# Nanobody design against a Planctomycetota luciferase domain-containing protein

Target, a luciferase domain-containing protein from a Planctomycetota bacterium: MSLRAEFERRLLAWPGVSLRPSRFGGEVGFWVGEREFAHFHAGNEVDLRLTRAVVRRLRGELRADPRVEISSGGDWVAVRFPRSKSFERALELAWQAYAAHR

Starting nanobody (both chains are numbered sequentially): QVQLQESGGGLVQAGGSLRLSCAASEHPETFAGLGWFRQAPGKEREFVAAINLIDDSTYYADSVKGRFTISRDNAKRTQYLQMSSLKPEDTAVYYCAASYLPSDVRNPKEYKYWGQGTQVTVSS

Predicted starting complex, target first:
Amino acid sequence: MSLRAEFERRLLAWPGVSLRPSRFGGEVGFWVGEREFAHFHAGNEVDLRLTRAVVRRLRGELRADPRVEISSGGDWVAVRFPRSKSFERALELAWQAYAAHR
Amino acid sequence: QVQLQESGGGLVQAGGSLRLSCAASEHPETFAGLGWFRQAPGKEREFVAAINLIDDSTYYADSVKGRFTISRDNAKRTQYLQMSSLKPEDTAVYYCAASYLPSDVRNPKEYKYWGQGTQVTVSS
């Protein structure tokens, strides 16, 4: 199973998570209720809707991670996870995005 | 950064009850794993109880099953360990712990955030 497929499987196990067309372009997005909190880019990269409050709280560690890019709006992050260690990091950040919207 | 603070420890007679509290600096719902561990003098830290918040399943060490209950109150940003039918063997420092996304909530290595501990002493 690819890392991207495993990431999808893990998020879909979280209460209330569904796959629906993304409001922000791309393929499909991960939604909780009526709020999209994540979607894939090409490859093993995911955009996570952390919100500005969460980004401000985590800014130091986000800026220190070369696999993470903060959006110009300061509310989304893009996270690359080419290997198992970065996969767990991406999952932890995805949980934070999910928790902010559920 | 996450800060955890335990309270509710103390001296209690065997057969008695205590409720430990653990306050978090952020909402408990941001964690997928909440746990309680304990360490007696000269012993290794051991698992006591945990909640997996993805599916709300609870886990207990065999030595405390039926006597201890883990719970949480999101409005108060607090998790609890209700201890009943206490025994002298329960004497230890109790630690609360939290992790954003642990793969095994019983494993202390899965937890990045720990409280400072609260002493529970059960006299015979």

All structures and binding outcomes here are computational predictions, and none has been measured.

## CDR1, CDR2 and the target's Trp95–Gln96 region

Q: How do the nanobody mutations Thr30→Ala in CDR1 and Glu110→Lys in CDR3 affect the starting design?

A: They give a far better predicted binder, and both are carried forward. The start has no reliably modelled binding position, whereas Ala30 now makes a backbone hydrogen bond to target Gln96. Lys110 has no lasting target contact. A smaller side chain may let CDR1 approach the helix, but the charge reversal could also contribute.

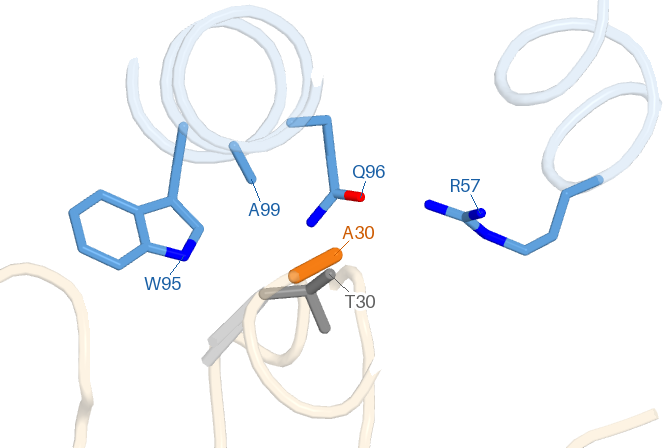
Thr30→Ala near target Trp95 and Gln96, with the old side chain gray, the new one orange and target residues blue. In every panel, a dashed line is a polar contact in that particular model; some don't hold up in repeat predictions, and the text doesn't count them.

Q: What happens with Ala32→Tyr in CDR1 and Leu53→Asn in CDR2?

A: Affinity is expected to fall sharply against the best design so far. Both original residues only graze target Trp95, and the variant cannot be placed with confidence. Tyrosine may be too bulky at 32, though the pair does not isolate it.

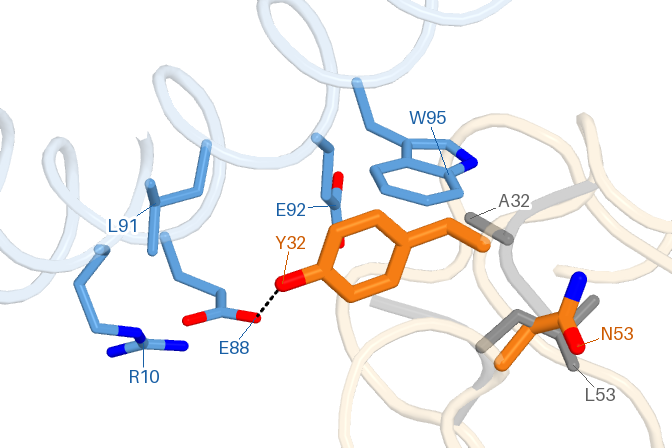
Ala32→Tyr and Leu53→Asn with target Leu91, Glu92 and Trp95.

## CDR3 and its neighbouring loops

Q: What about Leu53→Tyr with Ser103→Tyr in CDR3?

A: This is a much poorer predicted binder. Ser103 hydrogen-bonds to target Arg89 and, through a backbone bond, Glu92. Tyr103 instead meets target Arg10 and Trp14 as the nanobody shifts, while Tyr53 loses the light contact with Trp95. Binder Ile54 also leaves target Trp14 and Glu92, so the new contacts come at the expense of established ones.

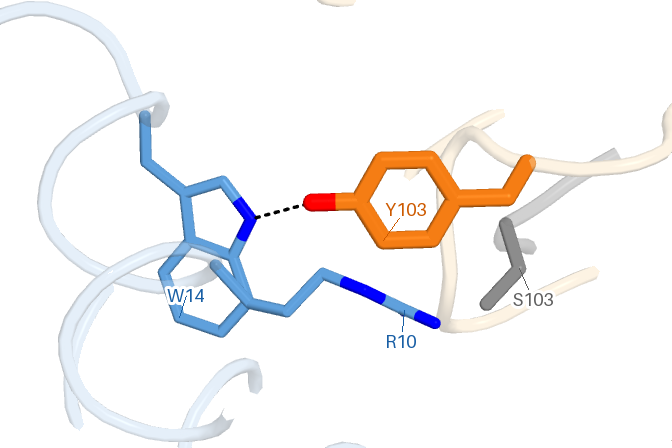
Ser103→Tyr with target Arg10 and Trp14.

Q: How do Tyr100→Asn and Leu101→Pro, both in CDR3, compare?

A: They are expected to reduce affinity greatly. Tyr100 lies against target Arg57, Leu58 and Gln96, with a backbone hydrogen bond to Gln96. Leu101 nestles among target Leu58, Glu61, Arg89, Glu92 and Leu93. In the shifted complex, Asn100 touches only Glu92, and Pro101 only Leu91 and Glu92. The shorter side chains probably cannot bridge the target's helices.

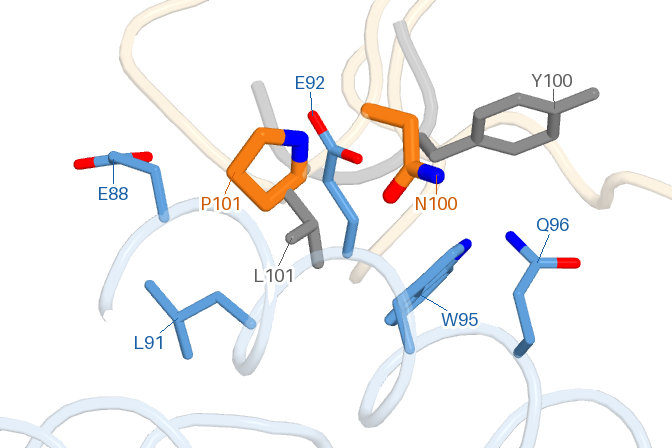
Tyr100→Asn and Leu101→Pro with target Leu91, Glu92 and Gln96.

Q: What if Tyr100→Asn is paired with Ile54→Trp in CDR2?

A: The result is a poorer predicted binder. Ile54 fits among target Trp14, Leu91, Glu92 and Trp95, a largely hydrophobic patch. The nanobody now sits differently, with Trp54 against target Pro15 and Trp95 and Asn100 again at Glu92. The indole may be too broad for isoleucine's place.

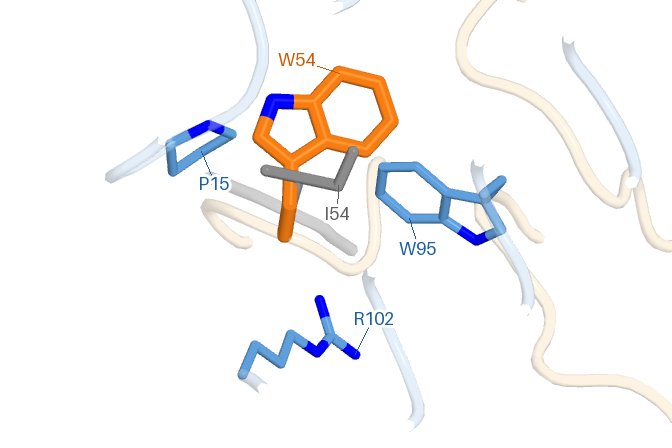
Ile54→Trp with target Pro15 and Trp95.

Q: What follows from Phe31→Met in CDR1 and Pro102→Ser in CDR3?

A: Expected affinity drops steeply. Phe31 has a backbone hydrogen bond to target Trp95, and Pro102 rests on target Glu92, but the variant finds no dependable placement. Losing proline's rigidity or phenylalanine's ring might unsettle the loops.

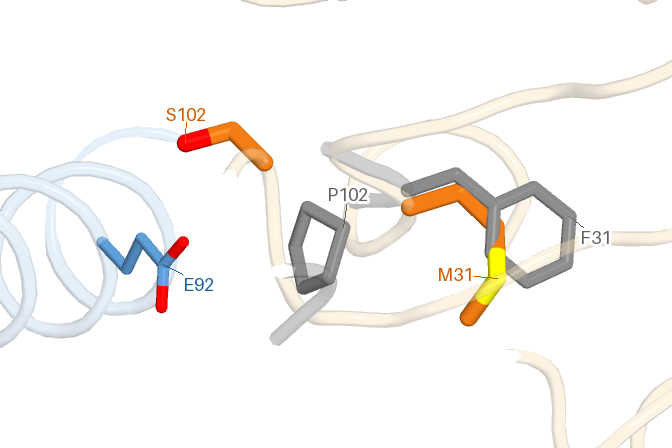
Phe31→Met and Pro102→Ser with target Glu92.

Q: How does a design with Ala32→Val and Tyr100→Gln fare?

A: It is a far poorer predicted binder, with an uncertain binding position. Glutamine lacks the ring that Tyr100 lays against target Arg57 and Leu58, and valine adds bulk near target Trp95. Either could be responsible.

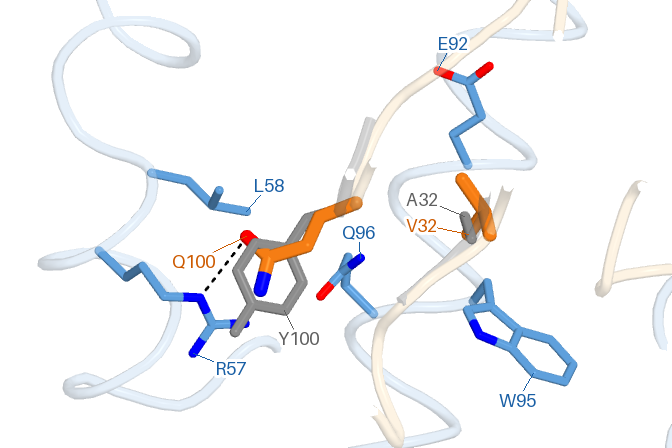
Ala32→Val and Tyr100→Gln with target Arg57, Leu58 and Trp95.

Q: And Ile54→Leu with Leu101→Gln?

A: A large reduction in affinity is expected. No reliable complex emerges. Glutamine would put a polar amide where Leu101 meets target Leu58 and Leu93, while leucine changes the branching of the side chain beside target Trp14.

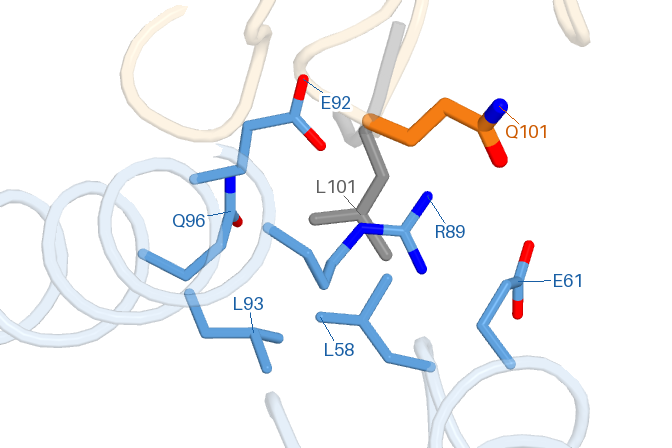
Leu101→Gln with target Leu58, Glu61 and Leu93.

## CDR2 beside target Trp95 and Arg10

Q: What do Leu53→Val and Asp55→Ser do in CDR2?

A: They are expected to enhance affinity, and this becomes the best design so far. Val53 sits against target Trp95, which leucine only grazed. Ser55, like the aspartate, merely brushes target Arg10. The closer fit at 53 may outweigh the loss of binder Phe31's backbone bond to Trp95, although neither mutation is tested alone.

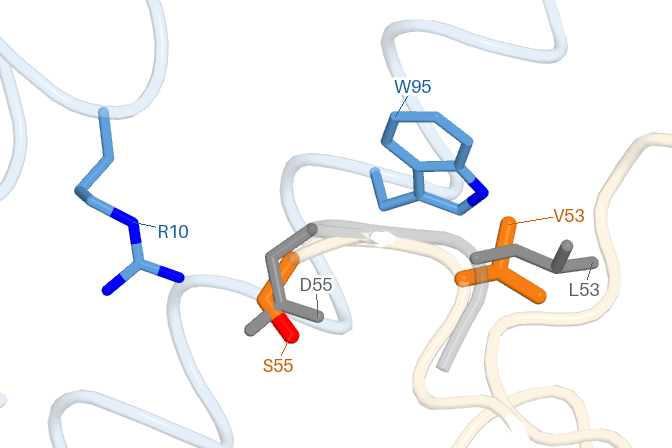
Leu53→Val and Asp55→Ser with target Arg10 and Trp95.

## The loops along the target's helices

Q: What is the effect of Glu29→Tyr in CDR1 with Ser103→Phe?

A: The design is a much poorer predicted binder. Glu29 has a backbone hydrogen bond to target Arg102, and Ser103 bonds to target Arg89 and Glu92, but the variant has no well-defined placement. The mutations remove a negative charge near one arginine and a hydroxyl near the other, both plausible costs.

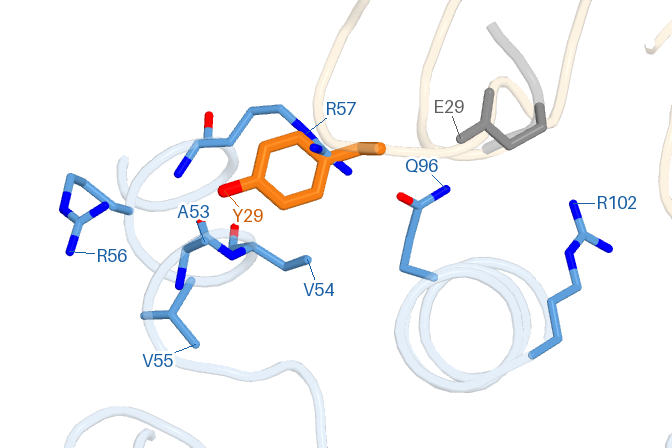
Glu29→Tyr with target Val54, Arg57 and Arg102.

Q: How about Ala30→Trp with Leu101→Lys?

A: These are expected to reduce affinity severely, and no trustworthy complex forms. Tryptophan could crowd Ala30's backbone approach to target Gln96. Lysine might seem suited to target Glu61 and Glu92, but Leu101's site also includes Arg89 and hydrophobic leucines.

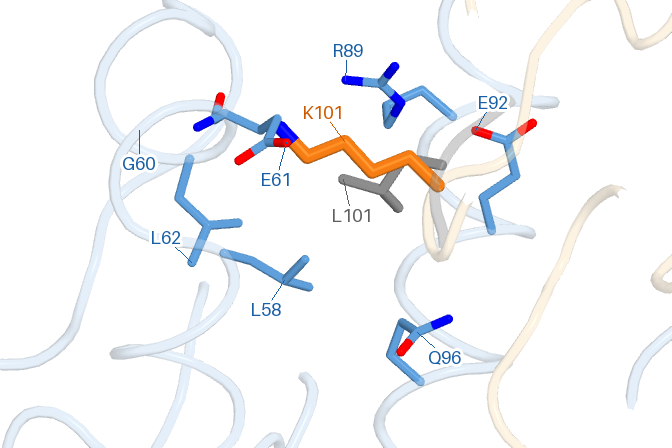
Leu101→Lys with target Leu58, Glu61, Arg89 and Glu92.

Q: What comes of Ile54→Leu with Tyr100→Leu?

A: Predicted binding is far weaker, and the nanobody's position is unresolved. Both sites stay hydrophobic, so shape probably matters: leucine reproduces neither Ile54's branching near target Trp14 nor Tyr100's flat face against target Arg57.

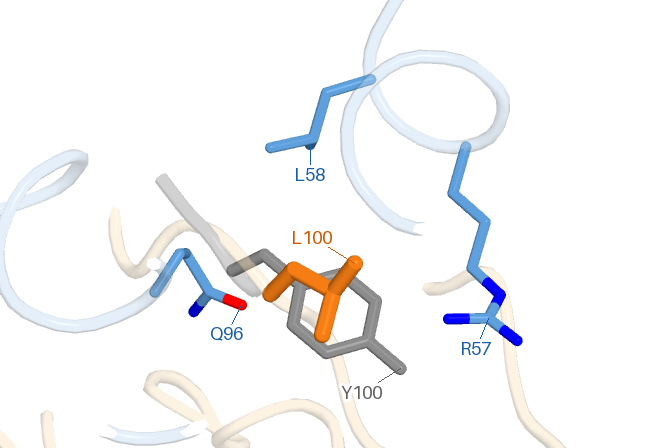
Tyr100→Leu with target Arg57, Leu58 and Gln96.

Q: What happens with Ile54→Asp and Pro102→Ala?

A: This makes a much poorer predicted binder that cannot be placed reliably. Aspartate would bring a negative charge among target Trp14, Leu91 and Trp95, close to the like-charged Glu92. Alanine removes the proline ring that rests on that same glutamate.

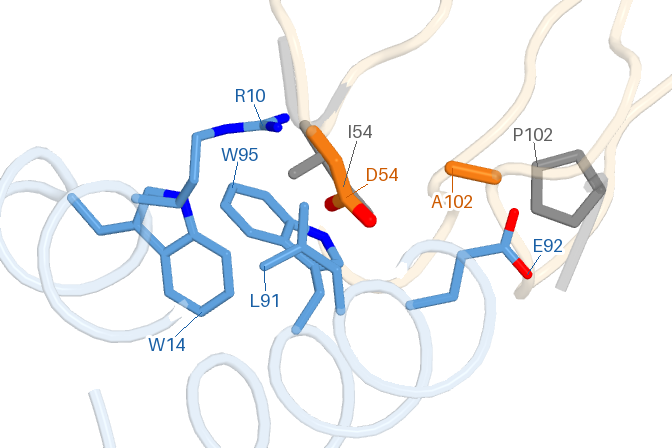
Ile54→Asp and Pro102→Ala with target Trp14, Leu91, Glu92 and Trp95.

Q: How do Ala30→Gly and Tyr100→Ile affect the design?

A: They are expected to reduce affinity substantially. Gly30 keeps the backbone bond to target Gln96 and adds one to Trp95, but Ile100 gives up Arg57, Leu58 and Gln96 for Glu92. As the nanobody shifts, its Val53 leaves target Trp95 and its Ile54 leaves Trp14 and Glu92. The added hydrogen bond apparently cannot repay the lost packing.

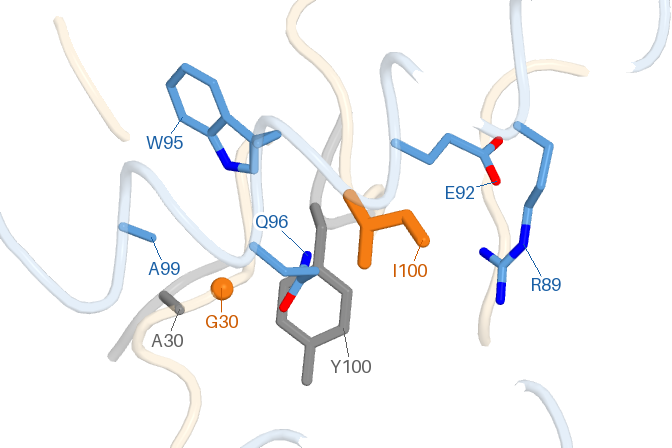
Ala30→Gly and Tyr100→Ile with target Glu92, Trp95 and Gln96.

Q: What about Ala30→Ser with Pro102→Asp?

A: The outcome is a far poorer predicted binder, lacking a convincing placement. Serine adds a hydroxyl where Ala30 approaches target Gln96. Aspartate replaces proline's contact with target Glu92 with a possible repulsion, though loss of loop rigidity could matter too.

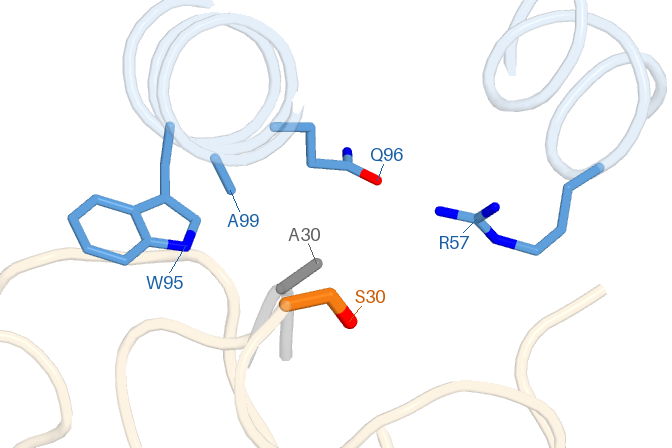
Ala30→Ser with target Trp95, Gln96 and Ala99.

Q: How does CDR3 respond to Tyr100→Trp and Ser103→Arg?

A: Affinity is expected to decrease. Trp100 preserves the contacts with target Arg57 and Leu58 and the backbone bond to Gln96, but not the packing against Gln96. Arg103 replaces serine's hydrogen bonds with a salt bridge to target Glu92, while pressing its positive charge close to Arg89, which may offset that gain. Binder Leu101 also loses target Arg89 and Leu93, and Ile54 loses Trp14.

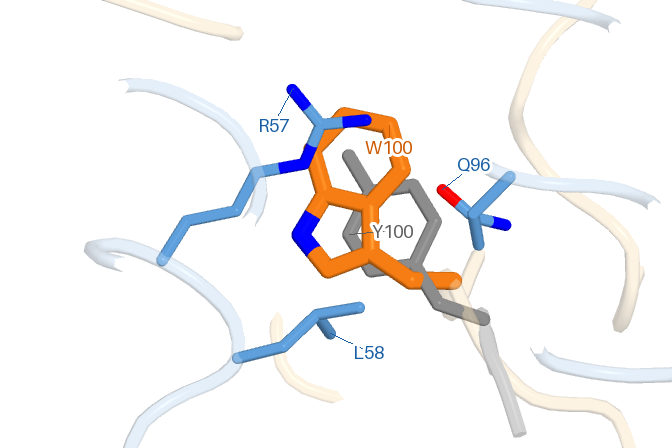
Tyr100→Trp with target Arg57, Leu58 and Gln96.

## The Trp14 patch and the Leu58 site

Q: What results from Val53→Asn and Ile54→Met?

A: This is a better predicted binder and becomes the best design so far. Asn53 stays against target Trp95. Met54 keeps isoleucine's contacts with target Trp14, Leu91, Glu92 and Trp95 and adds a backbone hydrogen bond to Trp14, perhaps because its flexible chain lets the loop settle. In CDR1, Glu29 gains a salt bridge to target Arg102, and both Glu29 and Phe31 make backbone bonds to Trp95. Asn53's fit here suggests that Tyr32 was the difficulty in the earlier pairing, although the surrounding residues differ.

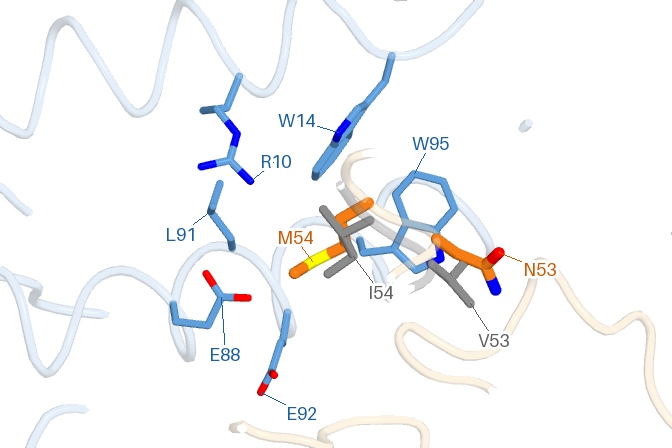
Val53→Asn and Ile54→Met with target Trp14, Leu91, Glu92 and Trp95.

Q: What do Tyr100→Phe and Leu101→Ile do?

A: Despite their chemical similarity to the originals, they are expected to reduce affinity greatly. Phe100 lies against target Glu92, Trp95 and Gln96, losing Arg57, Leu58 and the backbone bond. Ile101 touches only target Glu88 and Glu92. Tyrosine's hydroxyl, leucine's shape or both may be needed to seat CDR3.

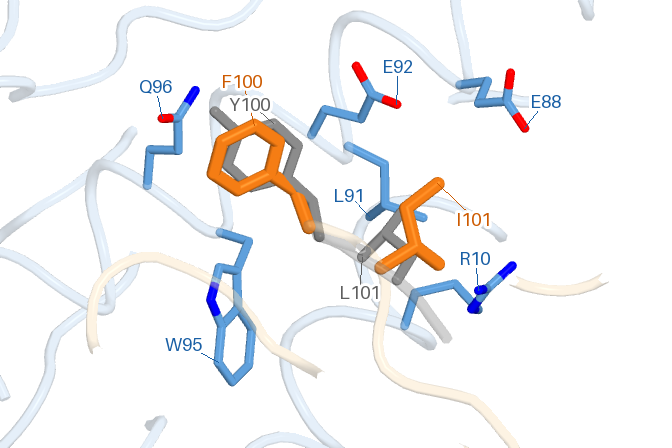
Tyr100→Phe and Leu101→Ile with target Glu88, Glu92, Trp95 and Gln96.

## What the predictions favor

The best design overall carries Thr30→Ala, Leu53→Asn, Ile54→Met, Asp55→Ser and Glu110→Lys. It is a far better predicted binder than the start, with a confidently modelled interface.

Its sequence: QVQLQESGGGLVQAGGSLRLSCAASEHPEAFAGLGWFRQAPGKEREFVAAINNMSDSTYYADSVKGRFTISRDNAKRTQYLQMSSLKPEDTAVYYCAASYLPSDVRNPKKYKYWGQGTQVTVSS

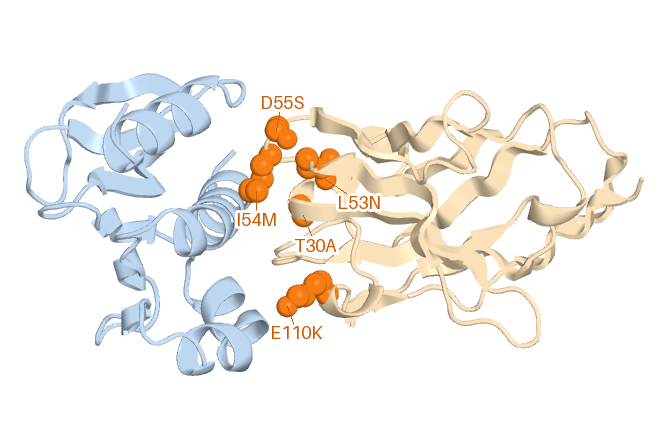
The final complex, with the target pale blue, the nanobody pale orange and side chains that differ from the start as orange spheres.

The predictions favor a binder that spans the target's helices around Leu58 and Glu92–Gln96. In CDR3, that means Tyr100's ring against target Arg57 and Leu58, hydrophobic Leu101 between the helices, rigid Pro102 on Glu92, and small, polar Ser103 at Arg89. Every design altering these positions fares worse, though always with another mutation present.

In CDR2, flexible, hydrophobic Met54 suits the target's Trp14 patch, and compact valine or asparagine at 53 fits against Trp95. CDR1 supplies backbone bonds to target Trp95 and Gln96 from positions 29–31, with alanine favored at 30 and glutamate at 29 pairing with Arg102. Binder Asn52 adds a hydrogen bond to target Glu88, and Lys112 a salt bridge to Glu61.

The predictions argue against bulky residues at binder positions 30, 32, 53 and 103, charges at 54, 101 and 102, and even conservative replacement of the Tyr100–Leu101 pair.